Scientist: A tyrosine sits on a strand of our target, a LytTR family DNA-binding domain-containing protein from Enterococcus durans, and both helices of a 66-residue minibinder meet it.

The target is: MPISKILFFESSHKSHRVEVHLKNRQFEIYGKLSDVVKMHPTFITSHKSFVVNIKNVRSVNTKERIVTFVNGETCYISHRFQKNLLSQLDSHH

The starting binder is: MSAKEKVELFKEILAEQIENGLEDIRRENGGENLIEDLEEVIKSAIYFLALFIAIMEDEEEEEEEQ

The two are predicted to dock like this:
């Protein structure tokens, strides 16, 4: 499973779980987003509930606060994390 | 972060994942669903290892391009 297939990570409603979103499937692991963000430099926090892989981000709509991925899926960006996410996207794009 | 340091970080996270999964089972008293609960902990560990392998393969490719 190449890292390029990973779109984003989402905190689960289940205790101590994180959902991993791929282009065509998802799976769940025990863990927390603070551990996930340490694992690769392209994993950037967009929201308290989301960590995105910026290599698969197609666009960010700051008015709607939506991150759109290469396959059309979306997640949210909060105001607090917006500046850093946009900065990281400029550095890697 | 060196490959060795990443391996140690992943070992620590994996151990914590397993401990958290086992603690959840213990709080539920492990009863009639023990095998299913253990399968979930094992499945999570396998998926985490697949994620770790993907990250290490991606970093190896970047090093070869330098």
């Amino acid at each position: 499973m190449p890292i390029s297939k990973i779109l984003f990570f989402e905190s689960s409603h289940k205790s101590h779980r994180v959902e991993v979103h791929l282009k065509n499937r998802q799976f769940e692991i025990y863990g927390k987003l603070s551990d996930v963000v340490k694992m690769h430099p392209t994993f950037i926090t967009s929201h308290k509930s989301f960590v995105v892989n910026i290599k698969n981000v197609r666009s960010v709509n700051t008015k709607e606060r939506i991150v759109t991925f290469v396959n059309g899926e979306t997640c949210y960006i909060s105001h607090r994390f917006q500046k850093n996410l946009l900065s990281q996207l400029d550095s890697h794009h | 972060m060196s490959a060795k340091e990443k391996v140690e970080l992943f070992k620590e996270i994996l151990a914590e994942q397993i401990e958290n999964g086992l603690e959840d089972i213990r709080r539920e008293n492990g009863g009639e669903n023990l095998i299913e609960d253990l399968e979930e902990v094992i499945k999570s560990a396998i998926y985490f290892l697949a994620l770790f392998i993907a990250i290490m393969e991606d970093e190896e490719e970047e090093e070869e391009e330098q």

Colleague: That is the target's Tyr30. All structures and effects here come from computed models of the interface, not from measurement. Each variant is compared with the parent, the best design so far.

Scientist: Binder Gln17, in the first helix, rests on Tyr30 and hydrogen-bonds to its backbone. What does glutamine 17 to serine do?

Colleague: The calculation favors it, so it becomes the parent. Serine keeps both interactions, while binder Phe48 gains target Ile29 and Gly31. The shorter side chain may let the helices settle closer.

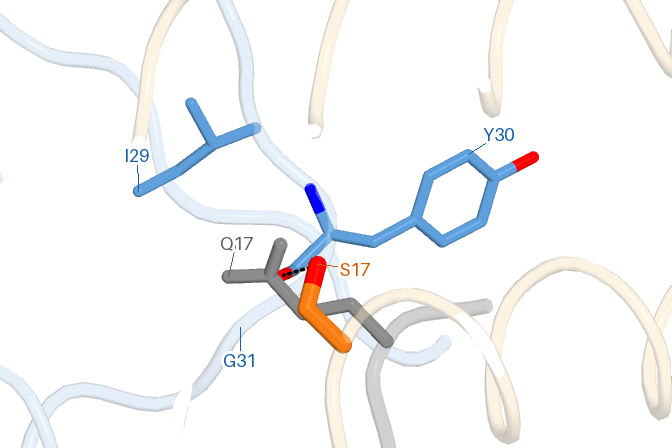
Glutamine 17 to serine near target Ile29, Tyr30 and Gly31, with the old side chain gray, the new one orange and target residues blue. These views use one predicted model apiece and draw its polar contacts as dashes; the text counts only contacts that most of the models share.

Scientist: In the second helix, Leu51 contacts target Met1, Ile6 and Met39. What about leucine 51 to phenylalanine?

Colleague: The prediction is essentially unchanged, and leucine stays. The ring also reaches target Val20 and Phe27, but binder Phe48 loses Gly31, perhaps offsetting that.

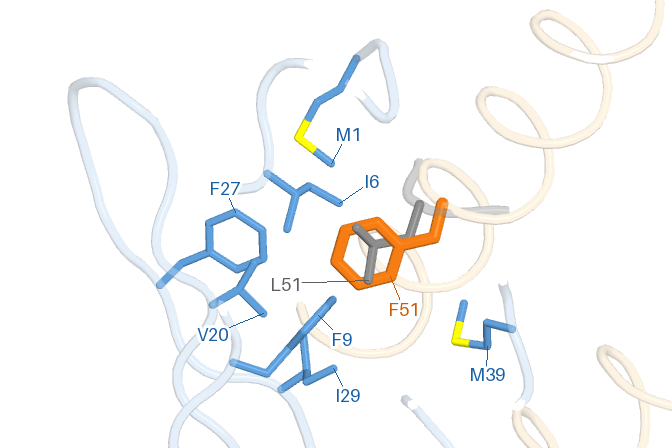
Leucine 51 to phenylalanine among target Met1, Ile6, Val20, Phe27 and Met39.

Scientist: Take glutamate 16 to lysine with phenylalanine 48 to leucine. Glu16 pairs with target Lys32 but lies near Asp35; Phe48 touches target Ile29, Gly31 and Met39.

Colleague: This variant is expected to be a stronger binder, and both mutations carry forward. Lys16 forms a salt bridge with Asp35, though it sits near Lys32, and Leu48 retains only Ile29. Asp35 may be the better charge partner, but neither mutation is isolated.

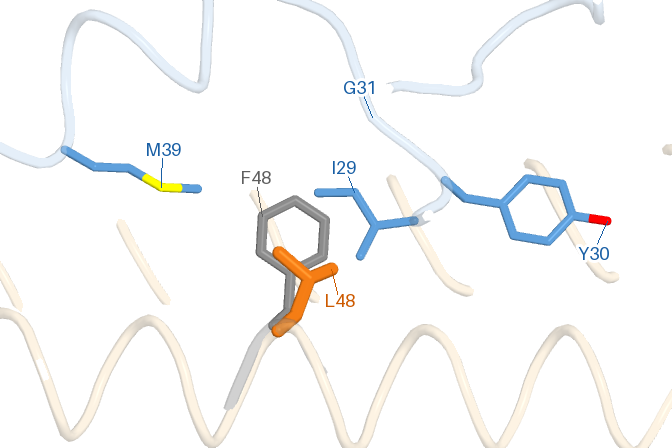
Phenylalanine 48 to leucine beside target Ile29, Gly31 and Met39.

Scientist: And isoleucine 13 to asparagine with glutamate 40 to alanine? Ile13 lies against target Asp35 and Met39, while Glu40 grazes Tyr30.

Colleague: The calculation disfavors the pair. Ala40 still grazes Tyr30, and Asn13 keeps only Met39. A polar amide may suit that methionine poorly, though either mutation could be responsible.

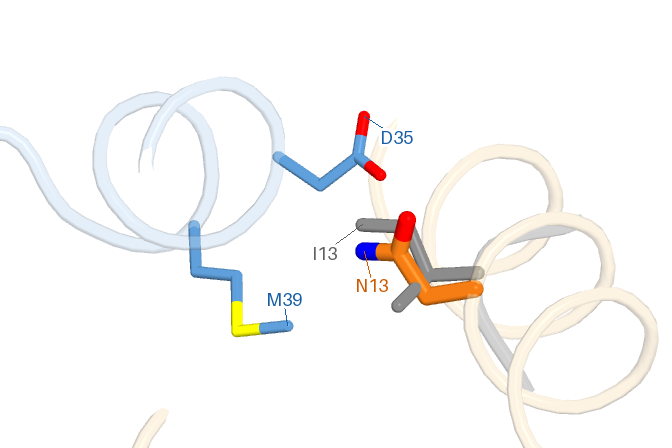
Isoleucine 13 to asparagine near target Asp35 and Met39.

Scientist: Consider leucine 51 to lysine with aspartate 58 to glutamine. Leu51 now touches target Ile6, Phe9 and Met39; Asp58 touches target Ile3, hydrogen-bonds to His40 and pairs with Lys55.

Colleague: That is expected to be a much weaker binder, and the model cannot place it reliably. Burying a charge among hydrophobic residues and removing a salt bridge are both plausible causes.

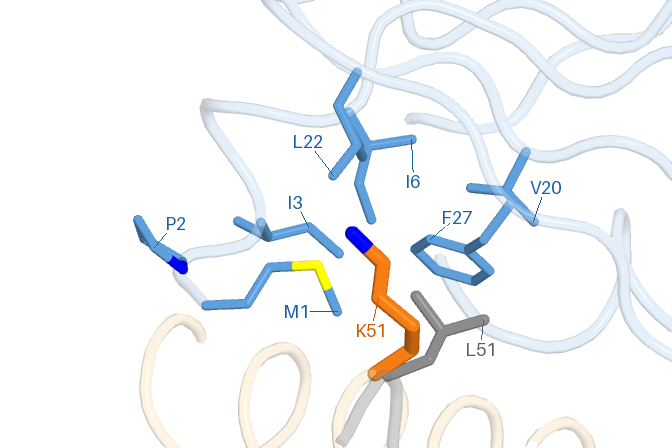
Leucine 51 to lysine, laid onto the parent's pose, near target Ile6, Val20 and Phe27.

Scientist: What of phenylalanine 10 to tyrosine with lysine 16 to methionine? Phe10 leans on target Met39, and Lys16 bridges to Asp35.

Colleague: They are strongly disfavored by the calculation. Tyr10 adds a hydrogen bond to the Met39 backbone, but Met16 finds no lasting partner, and binder Asp58 loses its bond to His40. Those losses may outweigh the gain.

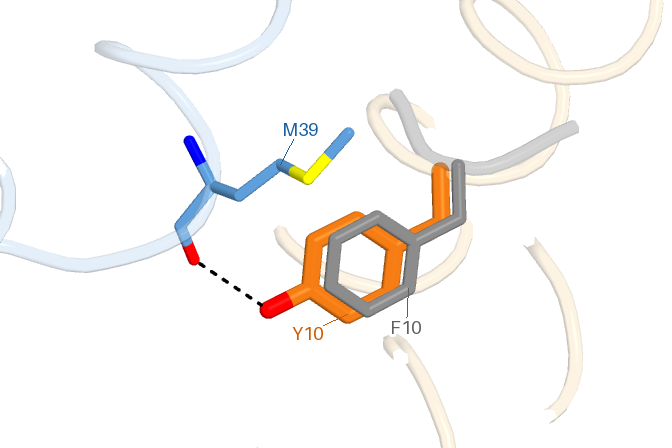
Phenylalanine 10 to tyrosine beside target Met39.

Scientist: Binder Val41 touches Tyr30, and Phe52 has no consistent target contact. How do valine 41 to threonine and phenylalanine 52 to isoleucine fare?

Colleague: The calculation is indifferent, so the parent stands. Thr41 only brushes Tyr30 and Ile52 only brushes Met39, suggesting that both positions are peripheral.

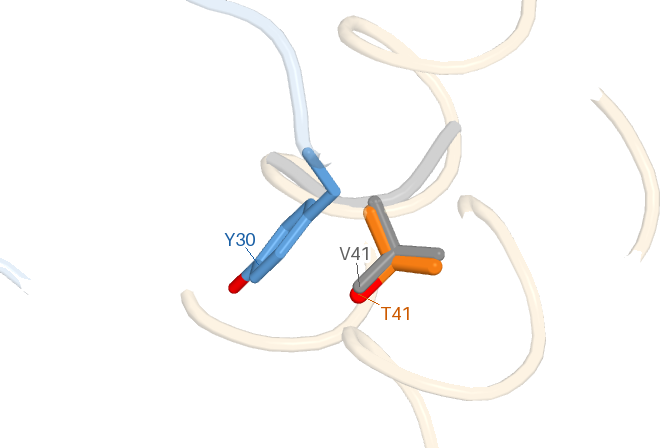
Valine 41 to threonine beside target Tyr30.

Scientist: Binder Tyr47 rests on target Phe27. What about tyrosine 47 to asparagine?

Colleague: It comes out level in the prediction and is set aside. Asparagine keeps Phe27 and hydrogen-bonds to the backbone of target Glu28, but binder contacts with target Pro2 and Ile3 are lost, possibly cancelling the benefit.

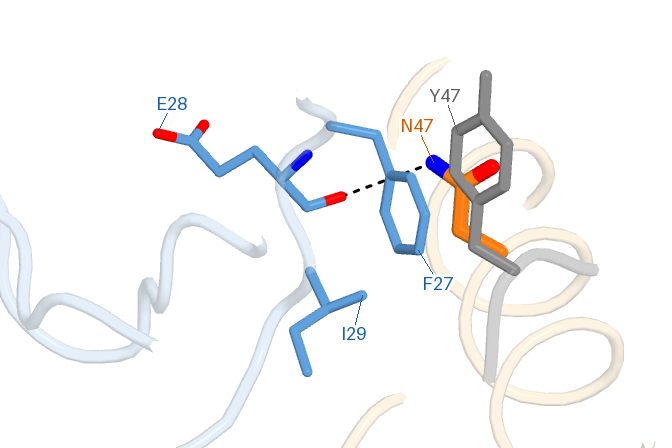
Tyrosine 47 to asparagine along target Phe27, Glu28 and Ile29.

Scientist: Binder Asn20 touches target His16. What does asparagine 20 to isoleucine do?

Colleague: A stronger binder is expected, and this becomes the parent. Isoleucine keeps His16 and adds Tyr30, probably because its branched hydrocarbon fits well against the rings.

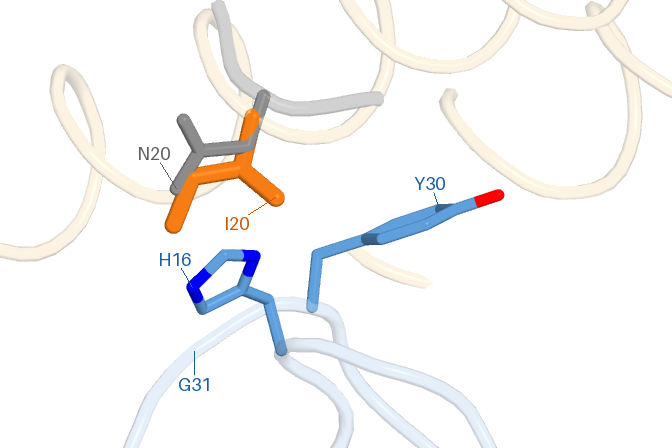
Asparagine 20 to isoleucine near target His16, Tyr30 and Gly31.

Scientist: Suppose tyrosine 47 to asparagine comes with leucine 51 to valine. Tyr47 touches target Phe27, and Leu51 touches target Met1, Ile6 and Met39.

Colleague: The calculation favors this combination, and both are kept. Asn47 again bonds to the Glu28 backbone, while Val51 nestles among target Phe9, Val20, Phe27 and Met39. Since Asn47 alone was neutral in an earlier parent, the gain may come from valine or from the two smaller side chains fitting together.

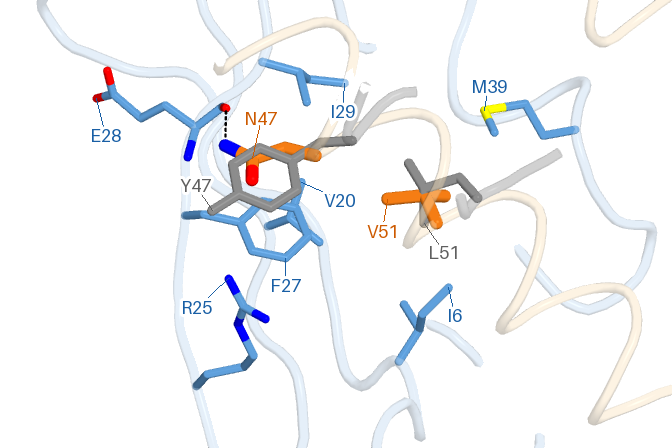
Leucine 51 to valine and tyrosine 47 to asparagine near target Val20, Phe27, Glu28 and Met39.

Scientist: How about serine 44 to aspartate with glutamate 59 to glutamine? Ser44 touches target Ile29 and Tyr30 and hydrogen-bonds to the Tyr30 backbone; Glu59 touches target His40.

Colleague: Expect a much weaker binder. Asp44 pairs with target Arg17 but abandons its old contacts, Gln59 hardly reaches His40, and binder Lys16 loses Asp35. Unlike serine, a charged aspartate cannot donate a hydrogen bond, which may explain part of this.

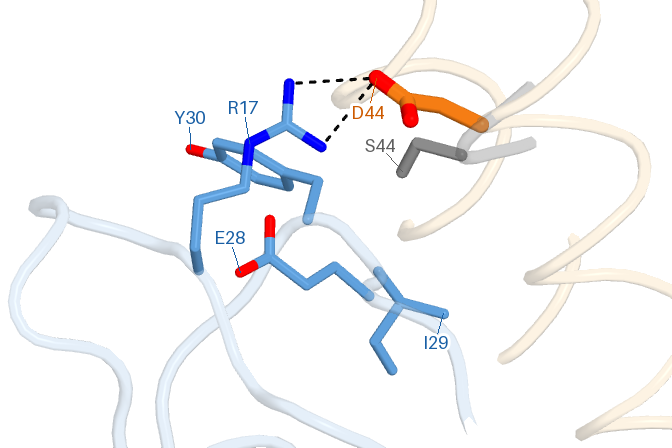
Serine 44 to aspartate near target Arg17, Ile29 and Tyr30.

Scientist: Binder Ile55 contacts target Met39, His40 and Phe43, while Met56 has no regular contact. What about isoleucine 55 to valine with methionine 56 to leucine?

Colleague: The pair is favored by the calculation and carries forward. Val55 keeps the same partners, Leu56 stays off the interface, and binder Glu61 gains a salt bridge to target Lys55. The helix may seat better, but the contacts explain little.

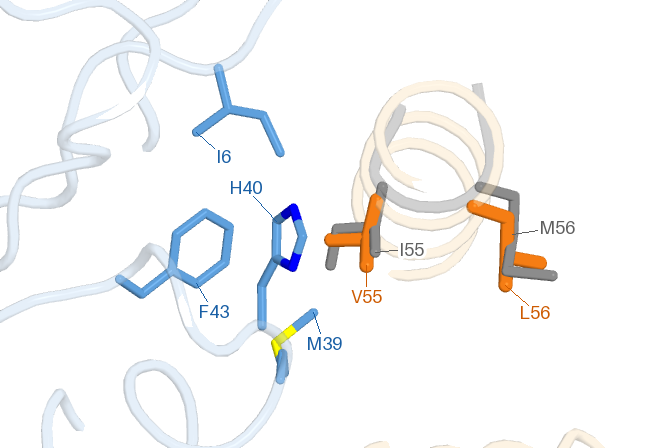
Isoleucine 55 to valine and methionine 56 to leucine, with target Met39, His40 and Phe43.

Scientist: And isoleucine 20 to threonine with alanine 50 to tyrosine? Ile20 covers target His16, Tyr30 and Gly31; Ala50 skims target Ile3 and Phe27.

Colleague: The prediction hardly moves, so neither is adopted. Tyr50 lies against target Ile3, Leu22 and Phe27 and bonds to the Ser4 backbone, while Thr20 loses Gly31. A gain and a loss may be cancelling.

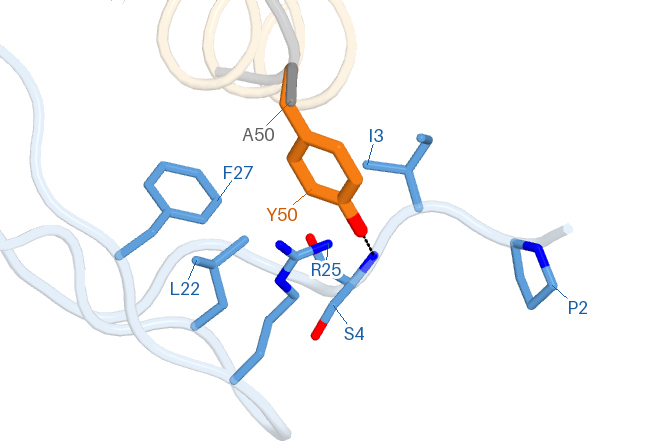
Alanine 50 to tyrosine near target Ile3, Ser4, Leu22 and Phe27.

Scientist: Binder Ile13 now touches only Met39. What does isoleucine 13 to leucine do?

Colleague: It leaves the computed result about the same, and isoleucine stays. Leucine adds Asp35, while binder Val51 loses Met39. Either hydrophobic shape seems acceptable.

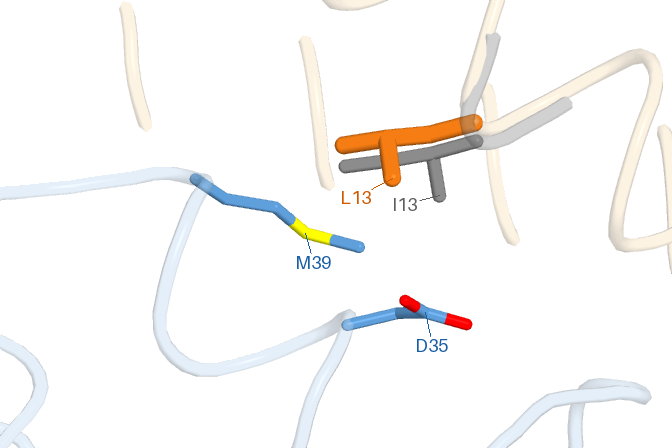
Isoleucine 13 to leucine beside target Asp35 and Met39.

Scientist: What about serine 44 to alanine, where serine touches Ile29 and bonds to the Tyr30 backbone?

Colleague: This variant is expected to be a weaker binder. Alanine still touches Tyr30 but loses Ile29 and the hydrogen bond. With no second mutation involved, the hydroxyl likely matters.

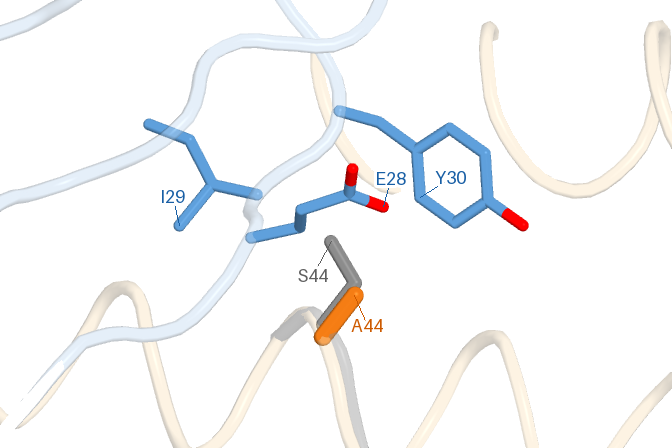
Serine 44 to alanine beside target Ile29 and Tyr30.

Scientist: Take aspartate 24 to histidine with glutamate 57 to glutamine. Asp24 pairs with target Arg17 and touches Tyr30; Glu57 hydrogen-bonds to the backbone of target Ile3.

Colleague: The calculation shows no preference, and the parent remains. His24 hydrogen-bonds to Arg17 and keeps Tyr30, and Gln57 retains the backbone bond. Neutral polar groups apparently suffice here.

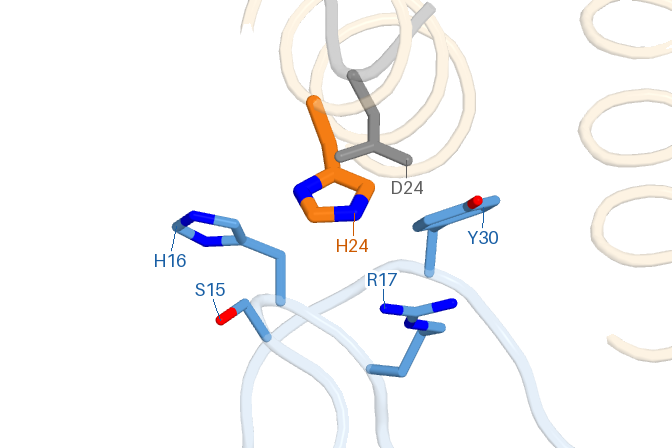
Aspartate 24 to histidine near target Arg17 and Tyr30.

Scientist: And lysine 16 to histidine with isoleucine 20 to asparagine? Lys16 bridges to target Asp35, near Lys38, and Ile20 covers target His16, Tyr30 and Gly31.

Colleague: The calculation disfavors them. The new histidine holds no lasting contact, and Asn20 touches only the target's His16. Undoing the earlier gain at position 20 probably contributes, as may losing the salt bridge.

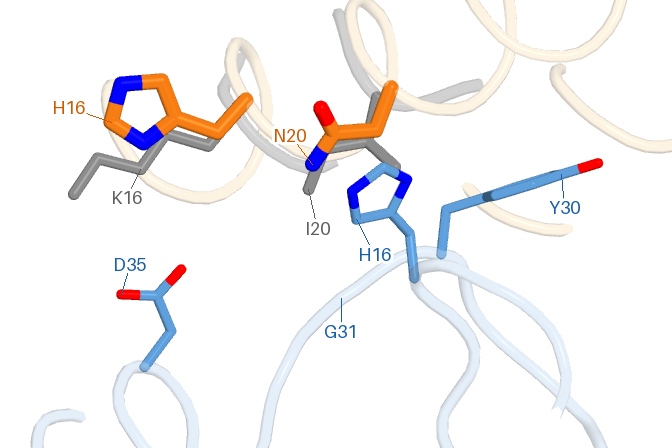
Isoleucine 20 to asparagine and lysine 16 to histidine near target His16, Tyr30, Gly31 and Asp35.

Scientist: Which design is best overall?

Colleague: The current parent, with Lys16, Ser17, Ile20, Asn47, Leu48, Val51, Val55 and Leu56. It is expected to be a much stronger binder than the start, and its interface is modelled with confidence.

Its sequence is: MSAKEKVELFKEILAKSIEIGLEDIRRENGGENLIEDLEEVIKSAINLLAVFIAVLEDEEEEEEEQ

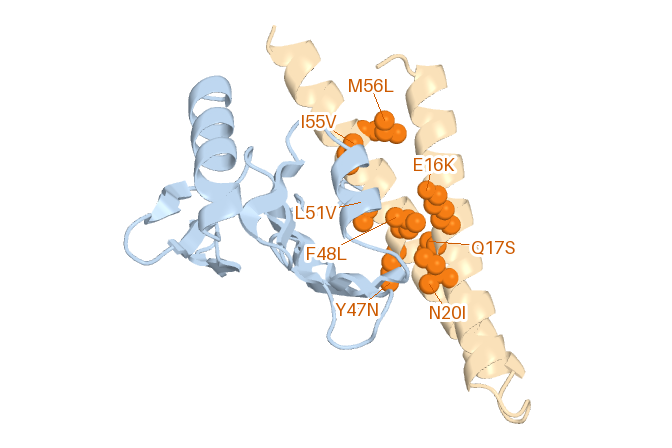
The final complex, with the target pale blue, the binder pale orange and side chains that differ from the start as orange spheres.

Scientist: So what does this target want from a binder?

Colleague: The predictions favor small polar residues along the target's strand: Ser17 and Ser44 bonding to the Tyr30 backbone, with Asn47 bonding to that of Glu28. They favor isoleucine at binder position 20 against Tyr30, and modest hydrophobic side chains at 13, 48, 51 and 55 over the patch around target Phe27, Ile29 and Met39. At the edges, binder Lys16 pairs with target Asp35, and binder Asp58 and Glu61 with target Lys55.

They argue against removing the hydroxyl at binder position 44. On evidence from paired mutations only, also avoid charge at 44 or 51, asparagine at 13, and giving up the salt bridges at 16 and 58. Extra bulk at 50 or 51 brings more contacts without a clear predicted gain.